Nanobody variants against a Saccharopolyspora Zf-HC2 domain protein

The target was a Zf-HC2 domain-containing protein from Saccharopolyspora, and the sequence used may be just one domain of it. The modelled site took in one face of a helix, an extended stretch at the C-terminus, and several loop and strand residues from earlier in the chain.

Target sequence: MYPFHWVPANGRRHASLDKRPWGNAYPSGMVVNTLCSQEVVADATREAWLWTTCDDCNAEARRVAEAVQGAPRLSV

The binder was a 124-residue nanobody, starting from this sequence: DVQLVESGGGLVQPGGSLRLSCAASDFTFSIYLMGWFRQAPGKEREFIGAISSSGSSTYYAVSEKGRFTISRDNSKNTLYLQMNSLRPEDTAVYYCAALVRRYGGGRQVYIAYWGQGTLVTVSS

Folding the sequences together gives this model.
């Protein structure tokens, strides 16, 4: 139950904290801000999911997962 | 190591103004919601307000509406709190925090990283 979601774009699978509008994927054509500080256009094709993982996104995703583990929650 | 370092605290007279800064390093500041909290002596830490990752939306605790303004400058990895019309009851240690939206939790956030705090004393 991680706070980020994976998004294929530009030949890599990236990660994002952006809210997904539907399901468990960003629809093709949606502009998504990545954990590696890029603005990318999502590619929801089956082929795009076979791309390699963006290393910078993976590193930041691990940091986020570790930081929220056991972290206090607040309603804002 | 993620670091959030507040500055700008100090002694100020009632009715005065103060601007706090929170400098962030060793993480991607621009993707996080950021928040301000304070803790008065003998009290639990309380939420002041938060700002969206882009800076386009701000959210304030009802009790602080109108006197405090949160802003951020993503090019400088810095979060700000402008405090006006300060009162003795605003005396507290002020903390910034990096926040992560809880997936599926509505308006809930995780408090992922805390700053070290800066003391604000409002006294005659």
């Amino acid at each position: 139950m991680y706070p980020f979601h994976w998004v294929p774009a530009n030949g890599r699978r990236h990660a994002s904290l952006d809210k997904r509008p539907w399901g468990n994927a960003y629809p093709s054509g949606m502009v998504v801000n990545t954990l590696c500080s890029q603005e990318v256009v999502a590619d929801a094709t089956r082929e795009a999911w076979l791309w390699t993982t963006c290393d910078d996104c993976n590193a930041e995703a691990r940091r986020v997962a570790e930081a929220v583990q056991g972290a206090p929650r607040l309603s804002v | 190591d993620v670091q959030l370092v507040e500055s700008g605290g100090g002694l100020v007279q009632p009715g005065g103004s103060l601007r706090l800064s929170c400098a962030a390093s060793d993480f991607t500041f621009s993707i996080y919601l950021m928040g301000w909290f304070r803790q008065a002596p003998g009290k639990e830490r309380e939420f002041i307000g938060a700002i969206s990752s882009s800076g386009s939306s701000t959210y304030y605790a009802v009790s602080e509406k109108g006197r405090f303004t949160i802003s951020r400058d993503n090019s400088k990895n810095t979060l700000y709190l402008q405090m006006n019309s300060l009162r003795p009851e605003d005396t507290a240690v002020y903390y910034c925090a990096a926040l992560v939206r809880r997936y599926g939790g509505g308006r809930q956030v995780y408090i992922a990283y805390w700053g070290q705090g800066t003391l604000v004393t409002v006294s005659s």

Numbering runs sequentially along each chain, with no antibody scheme. All structures and binding effects were predicted, and experiments might show otherwise. Each step made one mutation in the running best and was compared with it.

Step 1 was Tyr110Arg, in the binder's CDR3. The starting design could not be placed reliably on the target, so the tyrosine had no assignable partners. The predicted effect on binding was unfavorable, and tyrosine stayed. The variant's placement was also uncertain, leaving no contacts to explain why a flexible cation did worse than an aromatic ring.

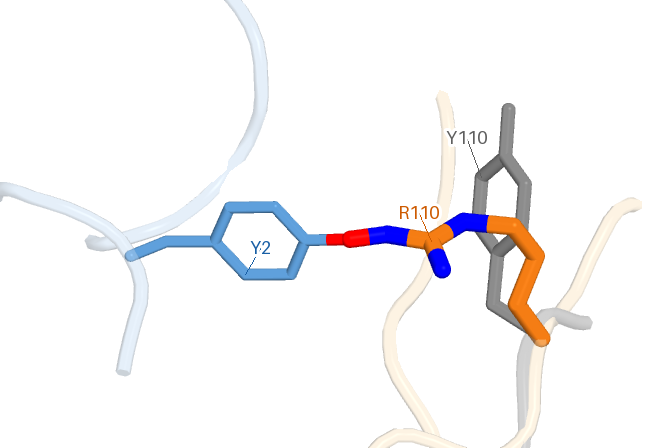
Tyr110Arg near target Tyr2, with the old binder laid onto the new pose, the old side chain in gray, the new one in orange and the target in blue. These views use one predicted model apiece and draw its polar contacts as dashes; the text counts only contacts that most of the models share.

Step 2, Ile111Asp, changed the next CDR3 residue, whose partners were likewise unknown. The mutation was predicted to make the nanobody bind worse and was dropped. Again no dependable pose emerged. A carboxylate is costly to bury where a hydrocarbon would sit, but that was only a guess at the cause.

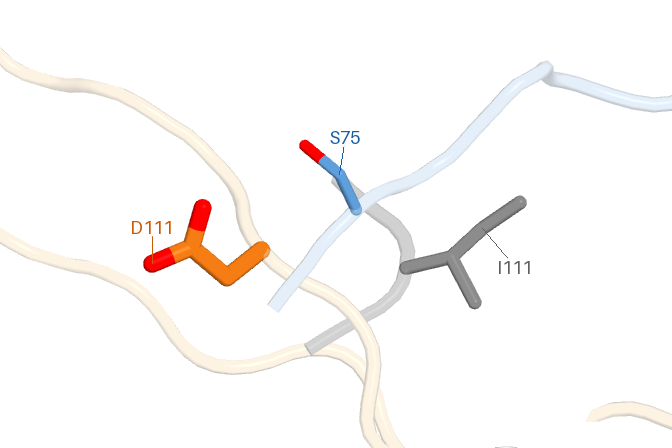
Ile111Asp near target Ser75, with the old binder superimposed on the new pose.

Step 3 moved to CDR1 with Phe27Gln, still without a trustworthy view of what the old residue touched. For predicted binding it was detrimental, so the starting design remained the running best. A polar amide had replaced a hydrophobic ring, but the complex was too uncertain to show what had been lost.

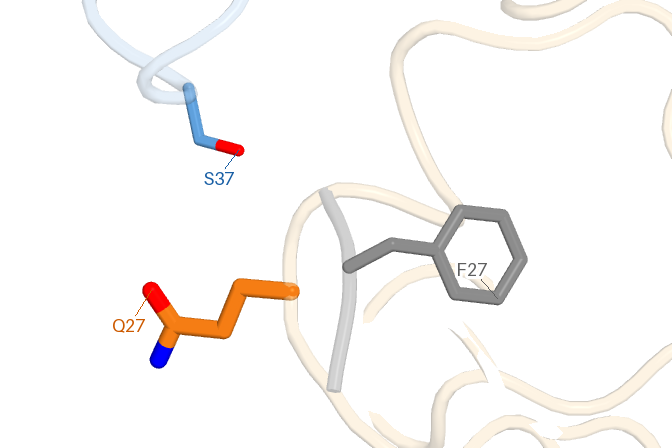
Phe27Gln near target Ser37, with the old binder superimposed on the new pose.

Step 4 was Ala112Leu in CDR3, where the alanine's contacts were also undefined. Its computed effect on binding was strongly favorable, and the variant became the running best. The nanobody now took a well-defined pose, with Leu112 against Val64, Ala67 and Val68 of the target. These residues form a hydrophobic patch across adjacent helical turns, and leucine probably had the reach to cover a surface that a methyl group could not.

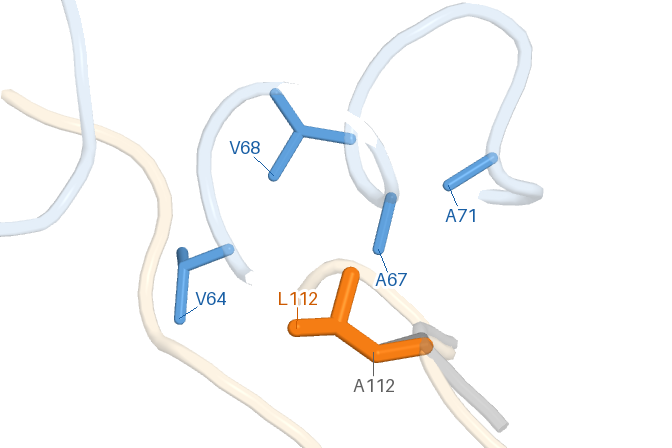
Ala112Leu with target Val64, Ala67, Val68 and Ala71.

Step 5, Tyr59Leu, replaced a CDR2 tyrosine that only grazed the target's terminal Val76. The variant was expected to bind about as well as the running best and was not kept. Leu59 made fuller contact with Val76, but packing at this edge of the site apparently counted for little.

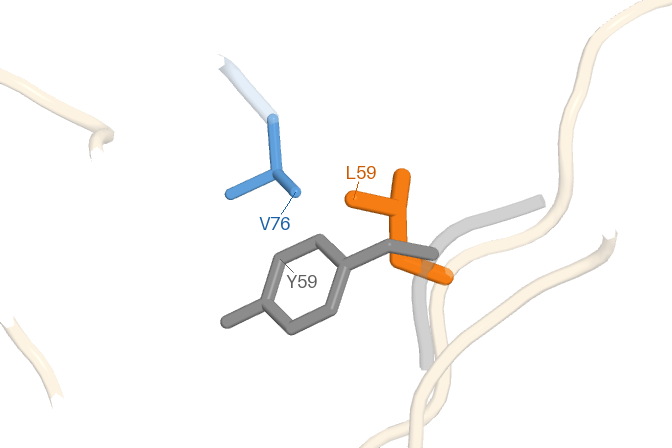
Tyr59Leu beside target Val76.

Step 6 was Asp26His in CDR1, where the aspartate was linked to target Arg63 by a backbone hydrogen bond. For modelled binding the mutation was essentially neutral, and aspartate stayed. His26 lost the bond and merely brushed the arginine, suggesting that neither that bond nor the negative charge contributed much.

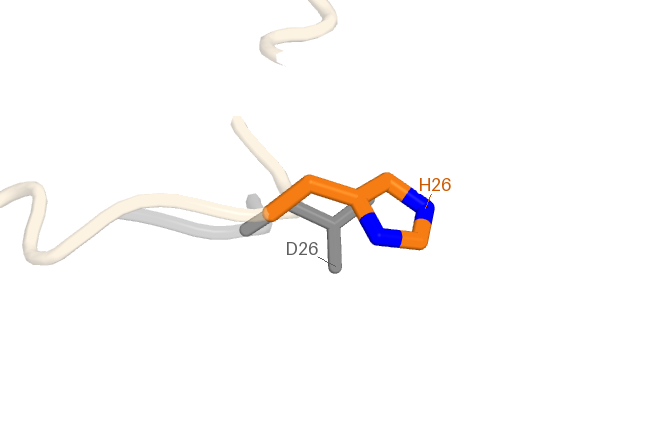
Asp26His, with no target residue near enough to be drawn.

Step 7, Ile31Phe, altered a CDR1 residue that rested on target Leu17 and Leu35. The predicted effect on binding was strongly unfavorable, and isoleucine was retained. The phenylalanine still touched Leu35 but left Leu17 for target Asn33 and Thr34. Binder Thr28 lost its hydrogen bond to the Leu35 backbone and its packing on target Ser37, while binder Tyr113 came off target Arg63. The ring was probably too large for this spot and disturbed the surrounding interface.

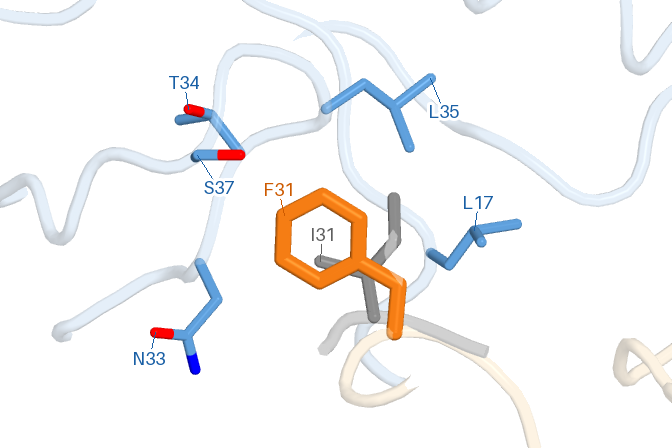
Ile31Phe among target Leu17, Asn33, Thr34, Leu35 and Ser37.

Step 8 was Val109Phe in CDR3. The valine made a main-chain hydrogen bond with target Leu74 and packed against both Leu74 and Val76. The mutation was predicted to make the nanobody bind better, and it joined Leu112 in the running best. Phe109 kept the same bond and partners, while target Leu74 gained a contact with binder Ile111 and lost one with binder Phe37. The larger side chain may have fitted the target's hydrophobic tail more snugly, though its own contacts did not explain the gain.

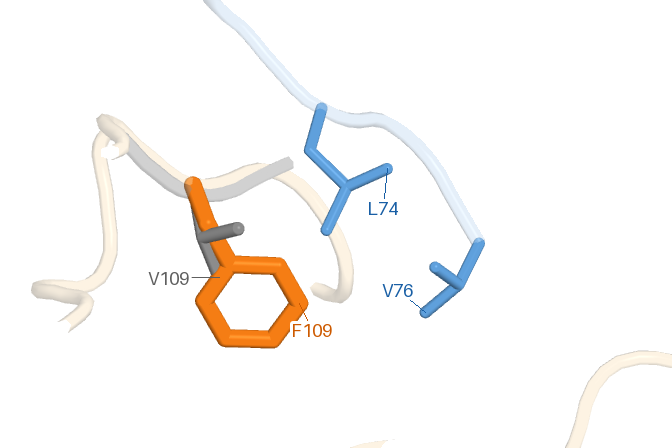
Val109Phe with target Leu74 and Val76.

Step 9, Gly104Glu, changed a CDR3 glycine in glancing contact with target Lys19. For computed binding it was severely detrimental, and glycine stayed. The variant had no reliable pose, so there was no evidence of a salt bridge to the lysine. The loop may have needed backbone angles that favor glycine, or lacked room for a charged side chain.

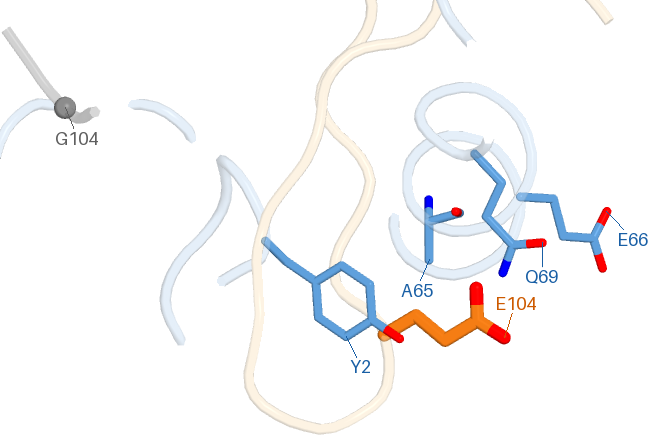
Gly104Glu, with the variant laid onto the earlier design's pose, near target Tyr2, Ala65, Glu66 and Gln69.

Step 10 was Tyr59Phe, removing the hydroxyl from the CDR2 tyrosine that skimmed target Val76. The predicted effect on binding was about nil, and the running best was unchanged. Phe59 packed against Val76, and binder Phe37 regained its contact with target Leu74. As with leucine at this position, added contact did not translate into a better design.

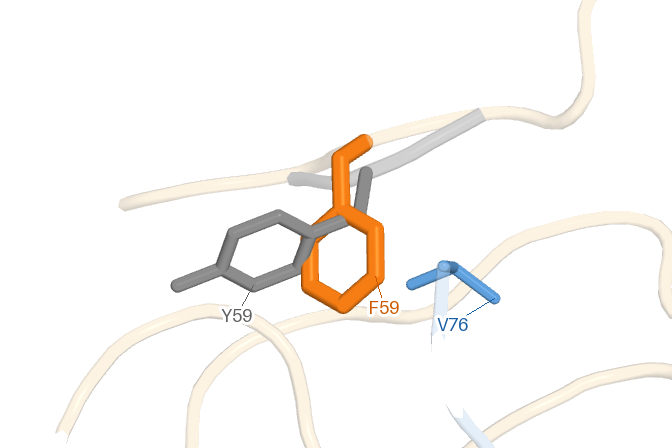
Tyr59Phe beside target Val76.

Step 11 was Arg107Met in CDR3. The arginine lay against target Val76, and their backbones shared a hydrogen bond. In the model the variant bound much as before, and it was not carried forward. Met107 preserved both interactions, which suggested that this position worked through its main chain and nonpolar packing, with little need for the charge.

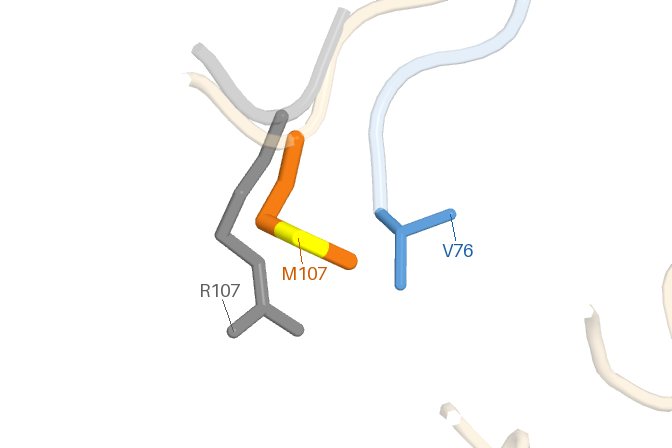
Arg107Met beside target Val76.

Step 12, Leu112Gly, removed a CDR3 side chain that in the running best touched target Ala67 and Val68. This was highly detrimental to predicted binding, and leucine was kept. The nanobody could no longer be placed with confidence, as had been true with alanine here. The likely cause was lost hydrophobic contact with the helix, perhaps compounded by a more flexible backbone.

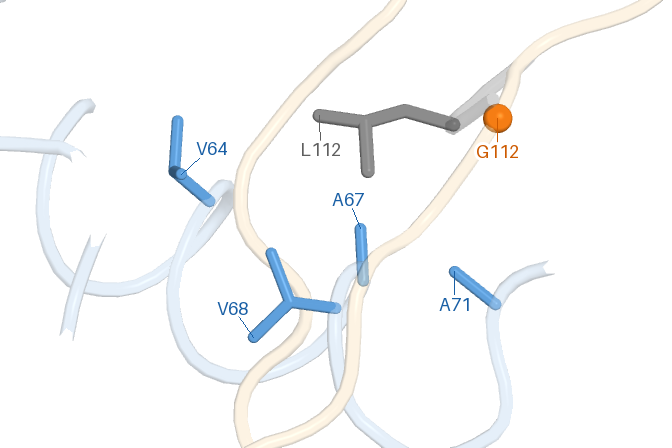
Leu112Gly, with the variant laid onto the earlier design's pose, facing target Val64, Ala67, Val68 and Ala71.

Step 13 was Ser30Thr, at a CDR1 serine hydrogen-bonded to target Ser37. The computed effect on binding was negligible, so serine remained. Threonine also carries a hydroxyl and kept the bond to Ser37, and its extra methyl group seemed neither to help nor to interfere.

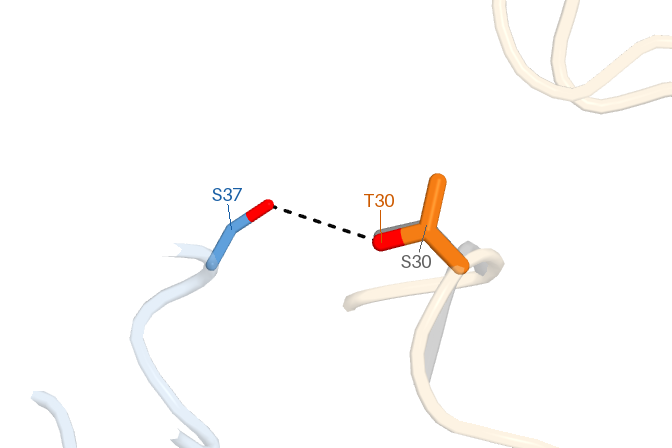
Ser30Thr beside target Ser37.

Step 14 was Ile111Tyr in CDR3. The isoleucine formed a backbone-to-backbone hydrogen bond with target Pro72 and nestled against Pro72 and Leu74. The mutation was predicted to make the nanobody bind far worse and was discarded. No credible pose remained. The bulky ring plausibly kept the two backbones from pairing. Together with the aspartate result, this pointed to a position needing a hydrophobic side chain of moderate size.

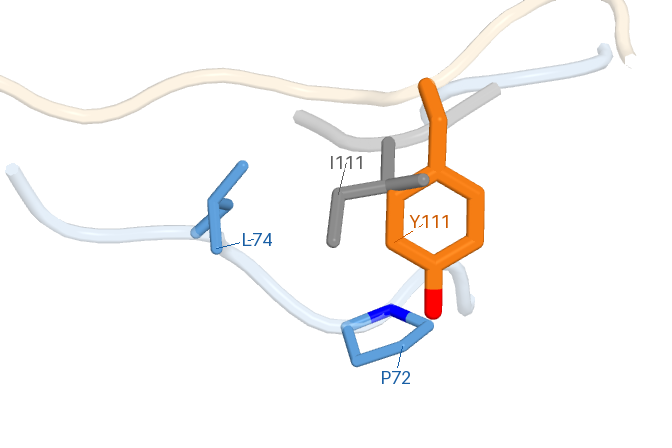
Ile111Tyr with target Pro72 and Leu74.

Step 15, Tyr113Phe, took the hydroxyl off a CDR3 ring lying against target Arg63 and Ala67. For predicted binding it was beneficial, and it entered the running best alongside Phe109 and Leu112. Phe113 kept both partners, and the new contacts appeared in CDR1: binder Phe27 packed on Arg63, and binder Thr28 made backbone and side-chain hydrogen bonds to target Glu60. Removing the hydroxyl may have let CDR1 settle closer to the helix.

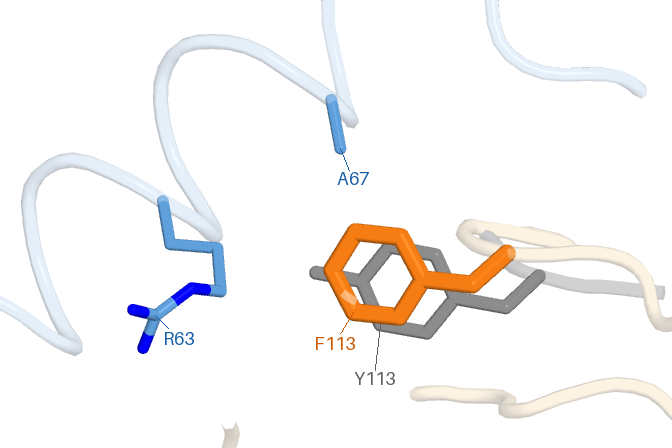
Tyr113Phe with target Arg63 and Ala67.

Step 16 repeated Tyr59Phe in this new background, where the tyrosine still made only slight contact with target Val76. The expected effect on binding was again close to null, and tyrosine stayed. Phe59 packed on Val76 as before, reinforcing the impression of a tolerant, peripheral position.

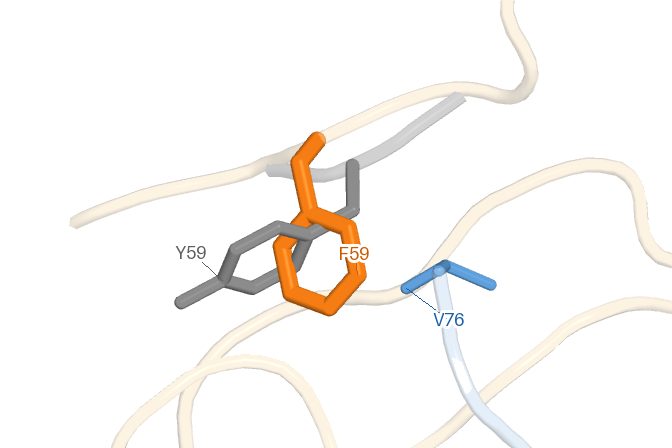
Tyr59Phe and the neighboring target residue Val76.

Step 17 was Tyr32Phe in CDR1. This tyrosine hydrogen-bonded to target Glu60 and leaned on Glu60 and Val64. The variant was computed to bind far worse and was set aside. Phe32 retained only Val64. Binder Val2 and Phe27 both came away from target Arg63, and binder Thr28 lost its backbone hydrogen bond to Glu60. New contacts from binder Phe37 to target Leu74 and from binder Tyr103 to target Met1 did not compensate. The bond between hydroxyl and carboxylate probably held this side of the interface in register.

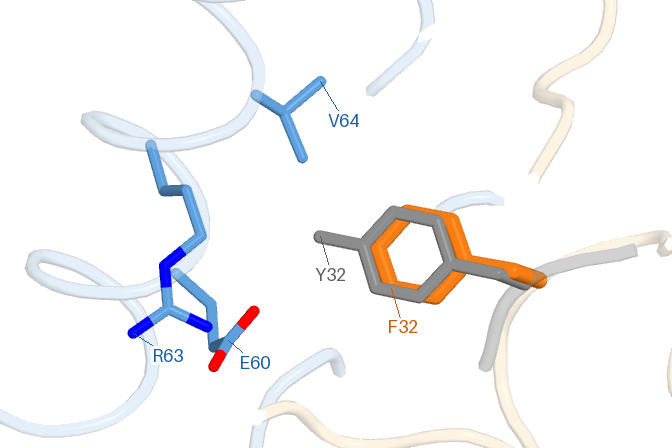
Tyr32Phe with target Glu60, Arg63 and Val64.

Step 18 revisited Leu112Gly, with the leucine now contacting target Val64, Ala67 and Val68. For modelled binding it was again severely detrimental, and leucine remained. This time a pose survived, in which Gly112 scarcely reached Ala67. Binder Val100 traded target Leu17 for Val68, and binder Val2 and Phe27 lost target Arg63. Even with Phe113 present, the nanobody appeared to depend on the leucine to seat it on the helix.

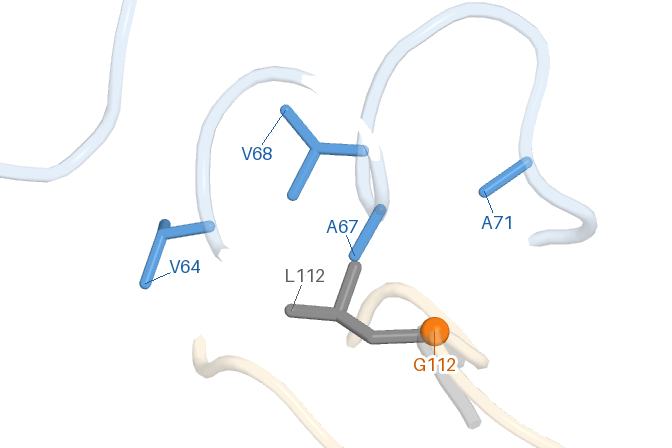
Leu112Gly facing target Val64, Ala67, Val68 and Ala71.

The best design overall carried Val109Phe, Ala112Leu and Tyr113Phe. It ranked far above the start and had a confidently predicted interface.

Its sequence was: DVQLVESGGGLVQPGGSLRLSCAASDFTFSIYLMGWFRQAPGKEREFIGAISSSGSSTYYAVSEKGRFTISRDNSKNTLYLQMNSLRPEDTAVYYCAALVRRYGGGRQFYILFWGQGTLVTVSS

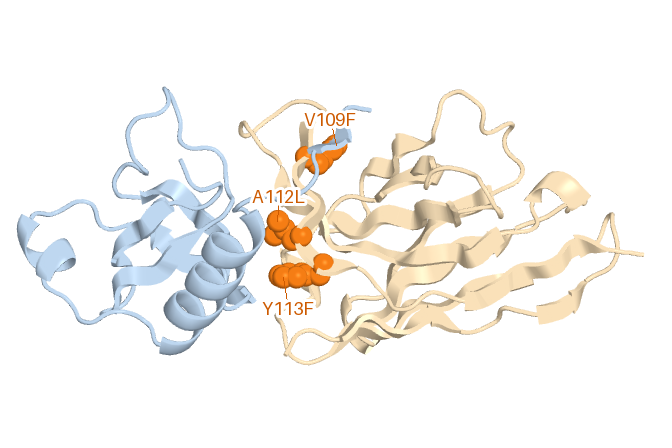
The whole final complex, with the target in pale blue, the binder in pale orange and the side chains that differ from the start as orange spheres.

The predictions favored a binder whose CDR3 gripped both the target's helix and its C-terminal tail. On the helix, they preferred leucine at binder position 112 to cover target Val64, Ala67 and Val68, and phenylalanine over tyrosine at 113, against target Arg63 and Ala67. Along the tail, binder positions 107, 109 and 111 paired their backbones with target Val76, Leu74 and Pro72, respectively. Phenylalanine did better than valine at 109, isoleucine suited 111, and either arginine or methionine served at 107. Binder Tyr110, which in the final model lay on target Val68, Ala71 and Arg73, was preferred to arginine, although that comparison came before there was a reliable pose.

In CDR1, the predictions favored a tyrosine at 32 to hydrogen-bond with target Glu60, supported by binder Thr28, and an isoleucine at 31 against target Leu17 and Leu35. Phenylalanine at 27, which ended up on target Arg63, was preferred to glutamine, again in the absence of a reliable pose. Binder positions 26, 30 and 59 accepted the substitutions tried without benefit. The changes to avoid, by these predictions, were shrinking residue 112, putting aromatic rings at 31 or 111, placing glutamate at 104, arginine at 110 or aspartate at 111, and removing the hydroxyl of Tyr32.